Designing a minibinder against FAM136A

The target is protein FAM136A from Dinophyceae: MEEEARKFTEKFEQLQSRITKCVLPVEKKMAQCTLDCYKDMSDDKVVHRCAESCQQGYQQISKKIQNELQSLQSSVQSCQQSVIQRLSPKMEEARGNTSAMNAVQTEFEEGARRCLKEAEPQLPQLEARIKKILSQA

The starting minibinder is: MSFLRYQFKLQIVVIFVRIVLLFLKFLEPVKDGDDDDGDDPVDPLKRRIKSLLEIVVKLLKSMLS

This is the structural model for those sequences.
């Protein structure tokens, strides 16, 4: 379980690194737009409305990316719930029996490990969808 | 500006926290506080929970730096 969690975390962090590089041009455009709003500071309400307008496009992109990340989390959560539904009756039957309880807990760990393994092939598809969102920015 | 880095790490933290919570559900019925005979079937699960929590802590520290 620990090794599988470490491998998934490494792959996800590598995906994050690649996406962050693709996000930098979008973040630069938003920052430059915002900075330009401060060229005339005579009216603070005008500056703040200008800056808010610059950020709206970025906020929509951020929401789309957040939704994609949440779809991965939901997929793993659904897998985890299936493991629980399958093993809960076996856990009740194993109560009070050390050998049976060890076996059920081993099956649970294997189920949790499998959920992470099934999430790994979703990472390239997730990356492609996020890059498409960023390319249309 | 670093909002997306924060969001990525937060999602992975949520995944591991949910795994920890599921492991805790399997520990719940054995807590009656009576004894600890050393062959407790819960010990391997506790070790896995500890390992997952260490990953979560590492991710949280990375978000703060």
């Amino acid at each position: 379980m620990e090794e599988e969690a470490r491998k998934f975390t490494e792959k996800f962090e590598q995906l994050q690194s690649r996406i962050t590089k693709c996000v930098l041009p979008v973040e630069k455009k938003m920052a430059q737009c915002t900075l330009d709003c401060y060229k005339d500071m005579s009216d603070d309400k005008v500056v703040h409305r200008c800056a808010e307008s610059c950020q709206q496009g970025y906020q929509q992109i951020s929401k789309k990316i957040q939704n994609e990340l949440q779809s991965l989390q939901s997929s793993v959560q659904s897998c985890q719930q299936s493991v629980i539904q399958r093993l809960s009756p076996k856990m009740e039957e194993a109560r009070g029996n050390t050998s049976a309880m060890n076996a059920v807990q081993t099956e649970f760990e294997e189920g949790a490990r499998r959920c992470l393994k099934e999430a790994e092939p979703q990472l390239p598809q997730l990356e492609a969808r996020i890059k498409k969102i960023l390319s249309q920015a | 500006m670093s909002f997306l880095r924060y969001q990525f790490k937060l999602q992975i933290v949520v995944i591991f926290v949910r795994i920890v919570l599921l492991f805790l559900k399997f520990l719940e019925p054995v807590k009656d506080g009576d004894d600890d005979d050393g062959d407790d079937p819960v010990d391997p699960l506790k070790r896995r929970i500890k390992s997952l929590l260490e990953i979560v802590v590492k991710l949280l520290k990375s978000m703060l730096s």

All structures and binding effects here come from computation rather than measurement.

Problem 1. Q7L/F16H changes two residues in the binder's first helix. The starting design has no reliable placement on the target, so their contacts are unknown. Is predicted binding diminished?

Solution. Yes, it is diminished. The variant cannot be placed reliably either, so no contacts explain why.

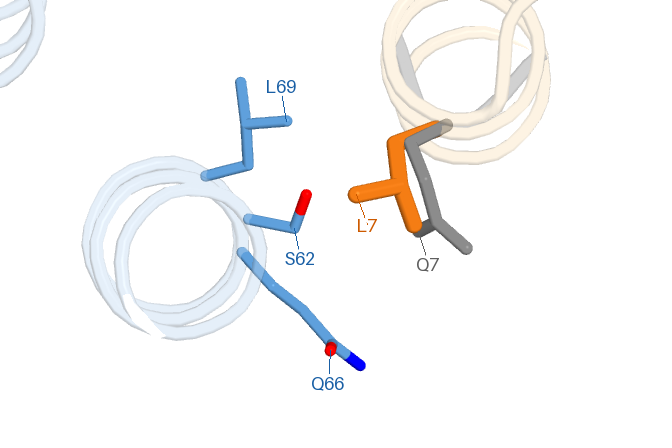
Q7L near target S62, Q66 and L69, with the old side chain gray, the new one orange and target residues blue. Here and below, any dashes link polar atoms that lie close in one sampled model; some don't hold up in repeat predictions, and the text doesn't count them.

Problem 2. K9E/I15M reverses a charge and swaps a branched side chain for a flexible one, at first-helix positions with unknown contacts. Could you say whether this favours binding?

Solution. No, it is predicted to be unfavourable. The binding geometry stays uncertain, as does the cause.

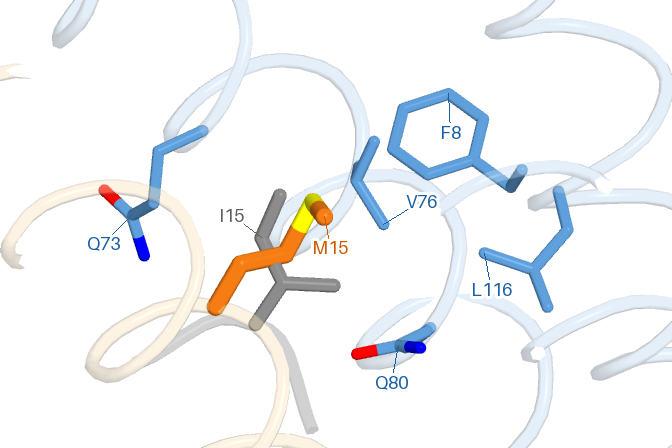
I15M near target F8, Q73 and V76.

Problem 3. F26W/S51Q enlarges one side chain in each helix, neither with known partners. Would you expect it to loosen the binder's hold?

Solution. Yes, the predicted hold loosens, again with no dependable structure to interpret.

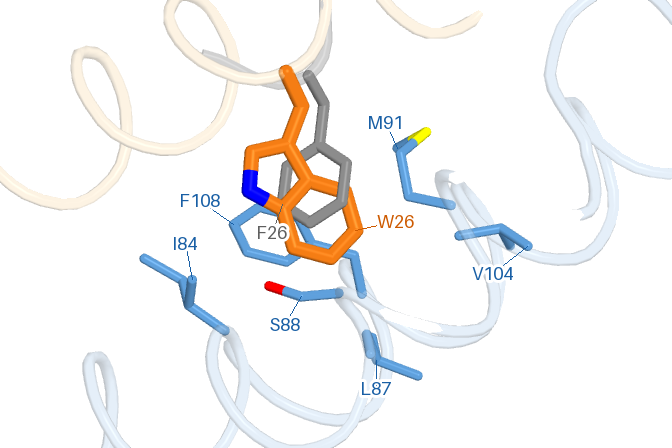
F26W near target M91, V104 and F108.

Problem 4. V14L/R48I lengthens a first-helix side chain and removes a second-helix charge. Neither original residue has known contacts. Could this weaken the interaction?

Solution. Unlikely; it is predicted to strengthen it. The binder now has a defined position, with I48 against target M1 and E109, while L14 finds no consistent partner. Nonpolar packing by I48 may help, though the mutations are not tested separately. This variant becomes the parent, the design on which further trials build.

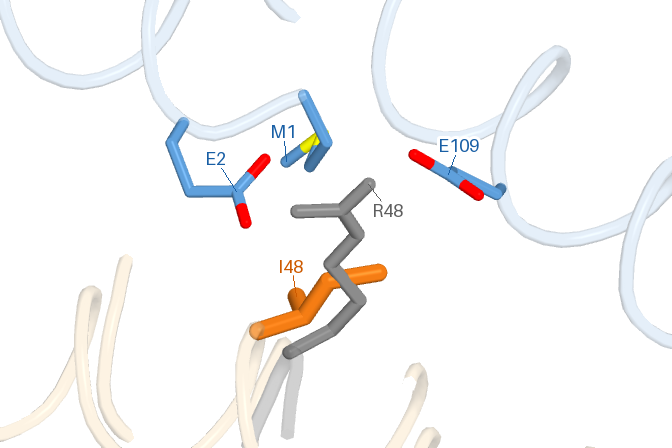
R48I near target M1, E2 and E109.

Problem 5. L4N puts an amide early in the first helix, where leucine rests against target V23, S62 and I65. Is predicted binding diminished?

Solution. Yes, diminished, and the binder's placement becomes uncertain. Polar asparagine probably suits this largely hydrophobic patch poorly.

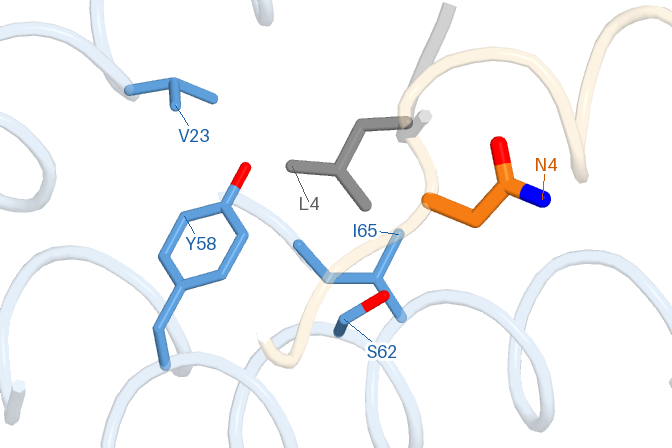
L4N overlaid on the parent's pose, near target V23, S62 and I65.

Problem 6. Binder I15 sits against target F8, Q73 and V76, while P41, in the second helix, grazes target N102 and Q105. Is I15Y/P41A a favourable change?

Solution. No, it is predicted to be strongly unfavourable, and no reliable pose remains. Tyrosine may crowd the site, or losing proline may alter the helix; either mutation could be responsible.

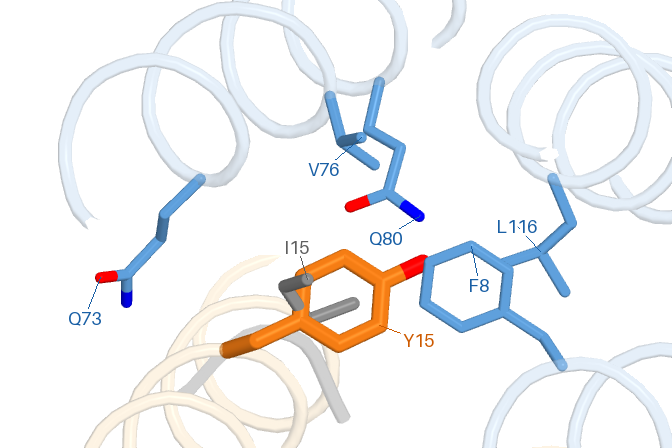
I15Y near target F8, Q73 and V76.

Problem 7. Binder P29, late in the first helix, makes no lasting contact with the target. Would you expect P29W to loosen the hold?

Solution. No, the predicted hold tightens greatly. W29 lies against target M91, A94, M101 and V104, and its broad ring probably buries hydrophobic surface that proline left uncovered. Other contacts shift too, with binder F23 trading target E109 for target M1. P29W joins the parent.

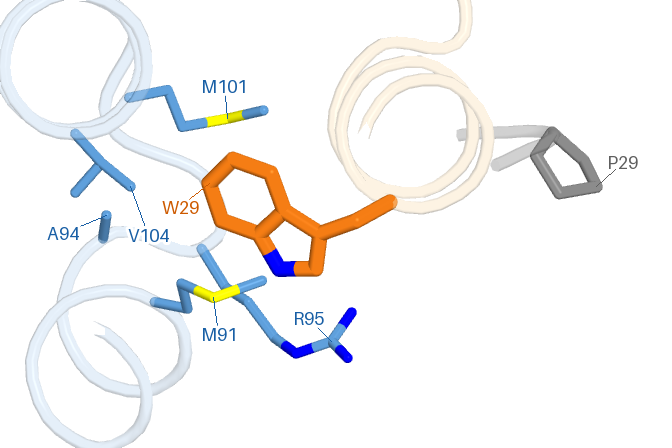
P29W near target M91, A94, M101 and V104, with the old binder overlaid on the new pose.

Problem 8. One helical turn back, binder F26 nestles among target M91, V104, Q105 and F108. Could F26L weaken the interaction?

Solution. Yes, it is predicted to weaken it. Of those partners, leucine keeps only F108. It apparently cannot fill the ring's space, and a new salt bridge from binder D32 to target R95 does not make up the difference.

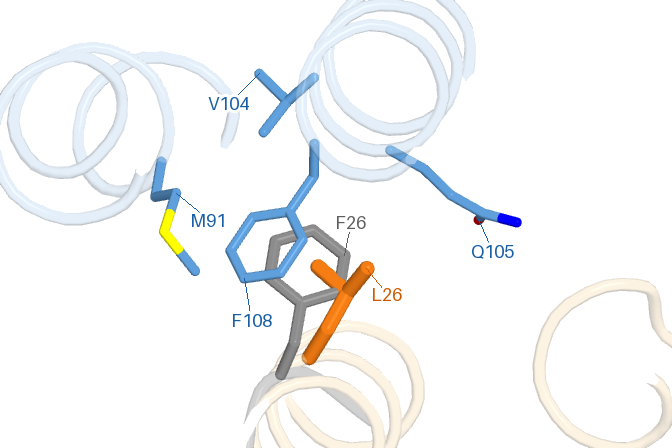
F26L near target M91, V104, Q105 and F108.

Problem 9. F26Y adds a hydroxyl to that same ring, which touches target M91, V104, Q105 and F108. Is predicted binding diminished?

Solution. Yes, greatly. Tyrosine hydrogen-bonds to the backbone of target M101 but loses V104, and binder Q11, R18 and L22 lose their packing against target Q70, Q77 and Q80. Accommodating the hydroxyl may displace the helix.

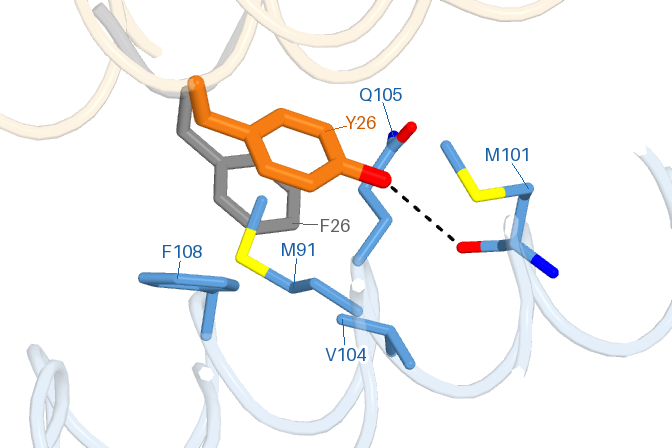
F26Y near target M91, M101, V104 and F108.

Problem 10. Binder R47, in the second helix, forms a salt bridge with target E2. Could you say whether R47Y favours binding?

Solution. No, the prediction is unfavourable. Tyrosine still hydrogen-bonds to E2, but a neutral hydroxyl is probably a poorer partner for glutamate than a positive charge.

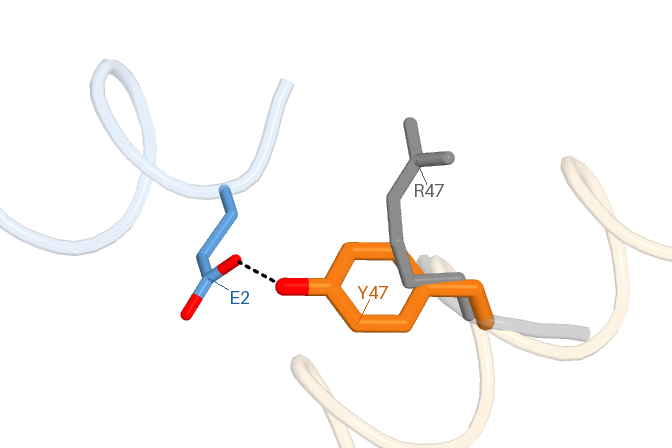
R47Y beside target E2.

Problem 11. Binder V30, in the first helix, brushes target M101 and Q105. Binder L59, in the second, just reaches target T9 and E13. Would you expect V30Q/L59Y to loosen the hold?

Solution. Yes, the predicted hold loosens sharply. Q30 meets target M101, while Y59 lies against target T9 and hydrogen-bonds to E13. However, binder K9 loses its salt bridge to that glutamate, and binder Q7 its hydrogen bond to target Q66. Y59 may compete with K9, although Q30 could also contribute.

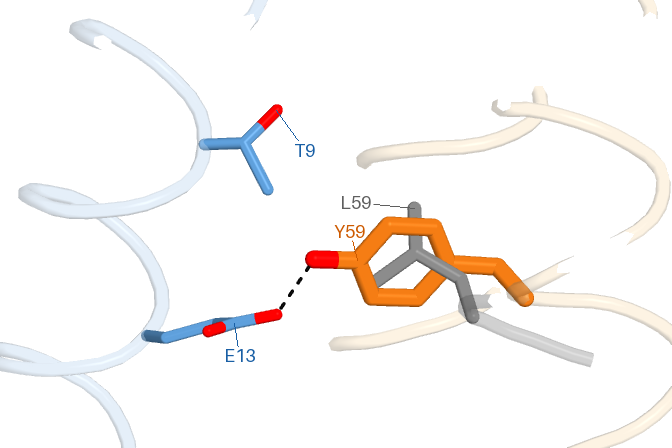
L59Y near target T9 and E13.

Problem 12. The binder's own M1, in its opening loop, touches target E27 and hydrogen-bonds to it through the backbone. Binder R5, in the first helix, skims target Q16. Could M1K/R5P weaken the interaction?

Solution. Yes, weakening is predicted. P5 makes a backbone hydrogen bond to target Q16, but K1 has no stable partner, and the salt bridge from binder R47 to target E2 disappears. Those losses, or proline straining the helix, may be the cause.

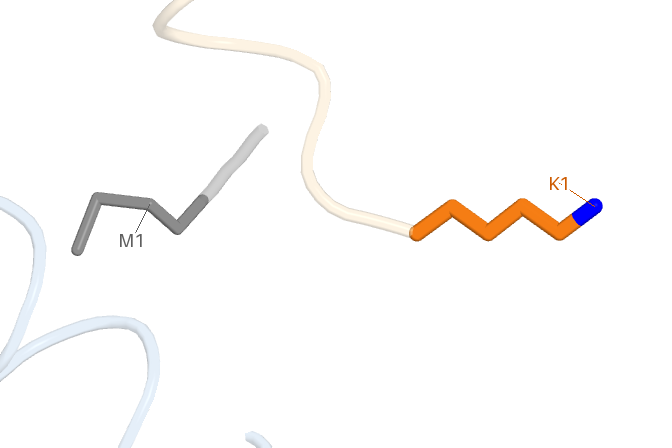
M1K with the old binder overlaid on the new pose and no target residue near enough to draw.

Problem 13. F26V puts a small, branched side chain where the parent's ring meets target M91, V104, Q105 and F108. Is predicted binding diminished?

Solution. Yes, diminished. Like leucine, valine reaches only target F108. Together with the tyrosine result, this suggests that the site prefers both phenylalanine's size and its nonpolar tip.

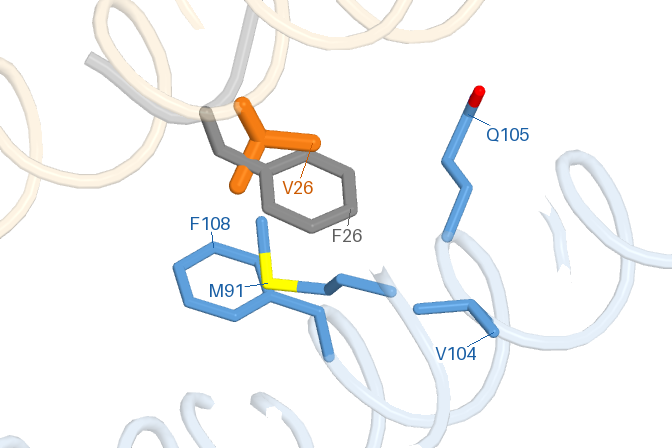
F26V near target M91, V104, Q105 and F108.

Problem 14. Binder L22, in the first helix, leans on target Q80, I84 and F108. Is L22N a favourable change?

Solution. It is predicted to be about neutral, and the parent stays. Asparagine keeps Q80 and I84 but loses F108, while binder L14 and F16 pick up target Q73 and L116. These gains may offset the loss, and the partly polar site may tolerate an amide.

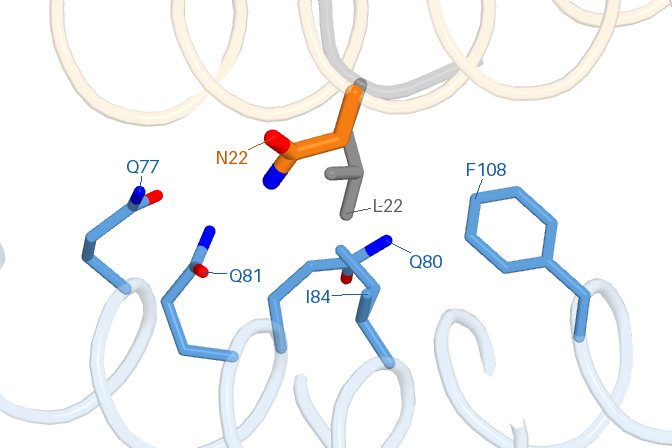
L22N near target Q80, I84 and F108.

Problem 15. In the first helix, binder L4 touches target V23 and I65, and binder I19 touches target M1 and L116. Would you expect L4I/I19F to loosen the hold?

Solution. No, the predicted hold tightens. Both positions keep their partners, with I4 adding target S62 and F19 adding target V76, Q80, A112 and C115. The ring plausibly fills a mostly nonpolar hollow, though this trial cannot divide the credit. Both mutations enter the parent.

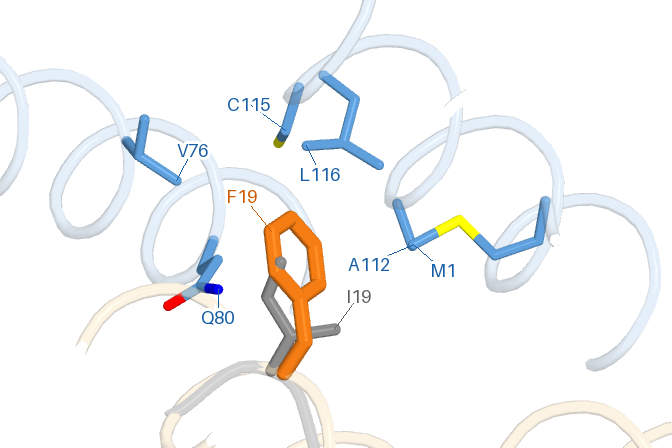
I19F near target M1, V76, Q80, A112, C115 and L116.

Problem 16. Binder I4 now contacts target V23, S62 and I65, and binder P41 makes a backbone hydrogen bond to target Q105. Could I4L/P41R weaken the interaction?

Solution. Unlikely; it is predicted to stay similar. L4 covers the same patch. R41 keeps the backbone bond, rests against target M101 and Q105 and hydrogen-bonds to target N102, while binder L45 loses target F108. Leucine and isoleucine may be interchangeable here, unless the two mutations cancel out. The parent is retained.

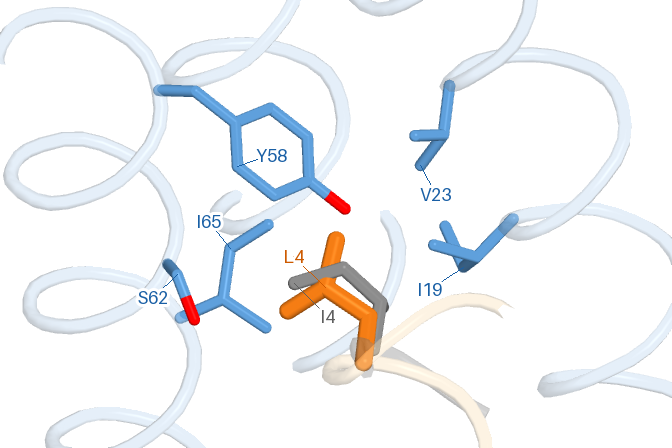
I4L near target V23, S62 and I65.

The best design carries L4I/V14L/I19F/P29W/R48I and is predicted to bind far better than the start, with a confidently modelled interface: MSFIRYQFKLQIVLIFVRFVLLFLKFLEWVKDGDDDDGDDPVDPLKRIIKSLLEIVVKLLKSMLS

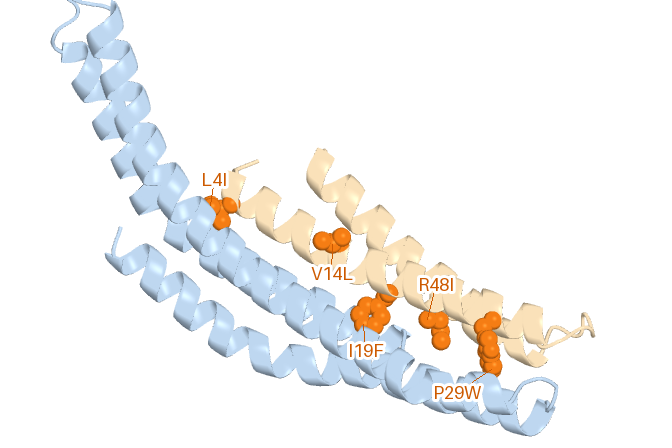
The final complex, with the target pale blue, the binder pale orange and side chains that differ from the start as orange spheres.

The predictions favour a long hydrophobic face on the binder's first helix. It runs from leucine or isoleucine at position 4, through F8, I12, I15, F16, F19 and F23, to phenylalanine at 26 and tryptophan at 29. The evidence is clearest for F26 and W29, which cover the patch around target M91 and V104. F19 and the second helix's I48 also look useful, but each arrived with another mutation. Charged residues complement this face, with binder R47 pairing with target E2 and binder K9 with target E13.

The predictions argue against asparagine at binder position 4, smaller side chains or a hydroxyl at 26, and giving up the charge at 47. Tyrosine at 15 or 59 and proline at 5 are suspect, though tested only in pairs. Overall, they favour covering this target's nonpolar patches with well-fitting side chains over adding hydrogen bonds at the expense of existing contacts.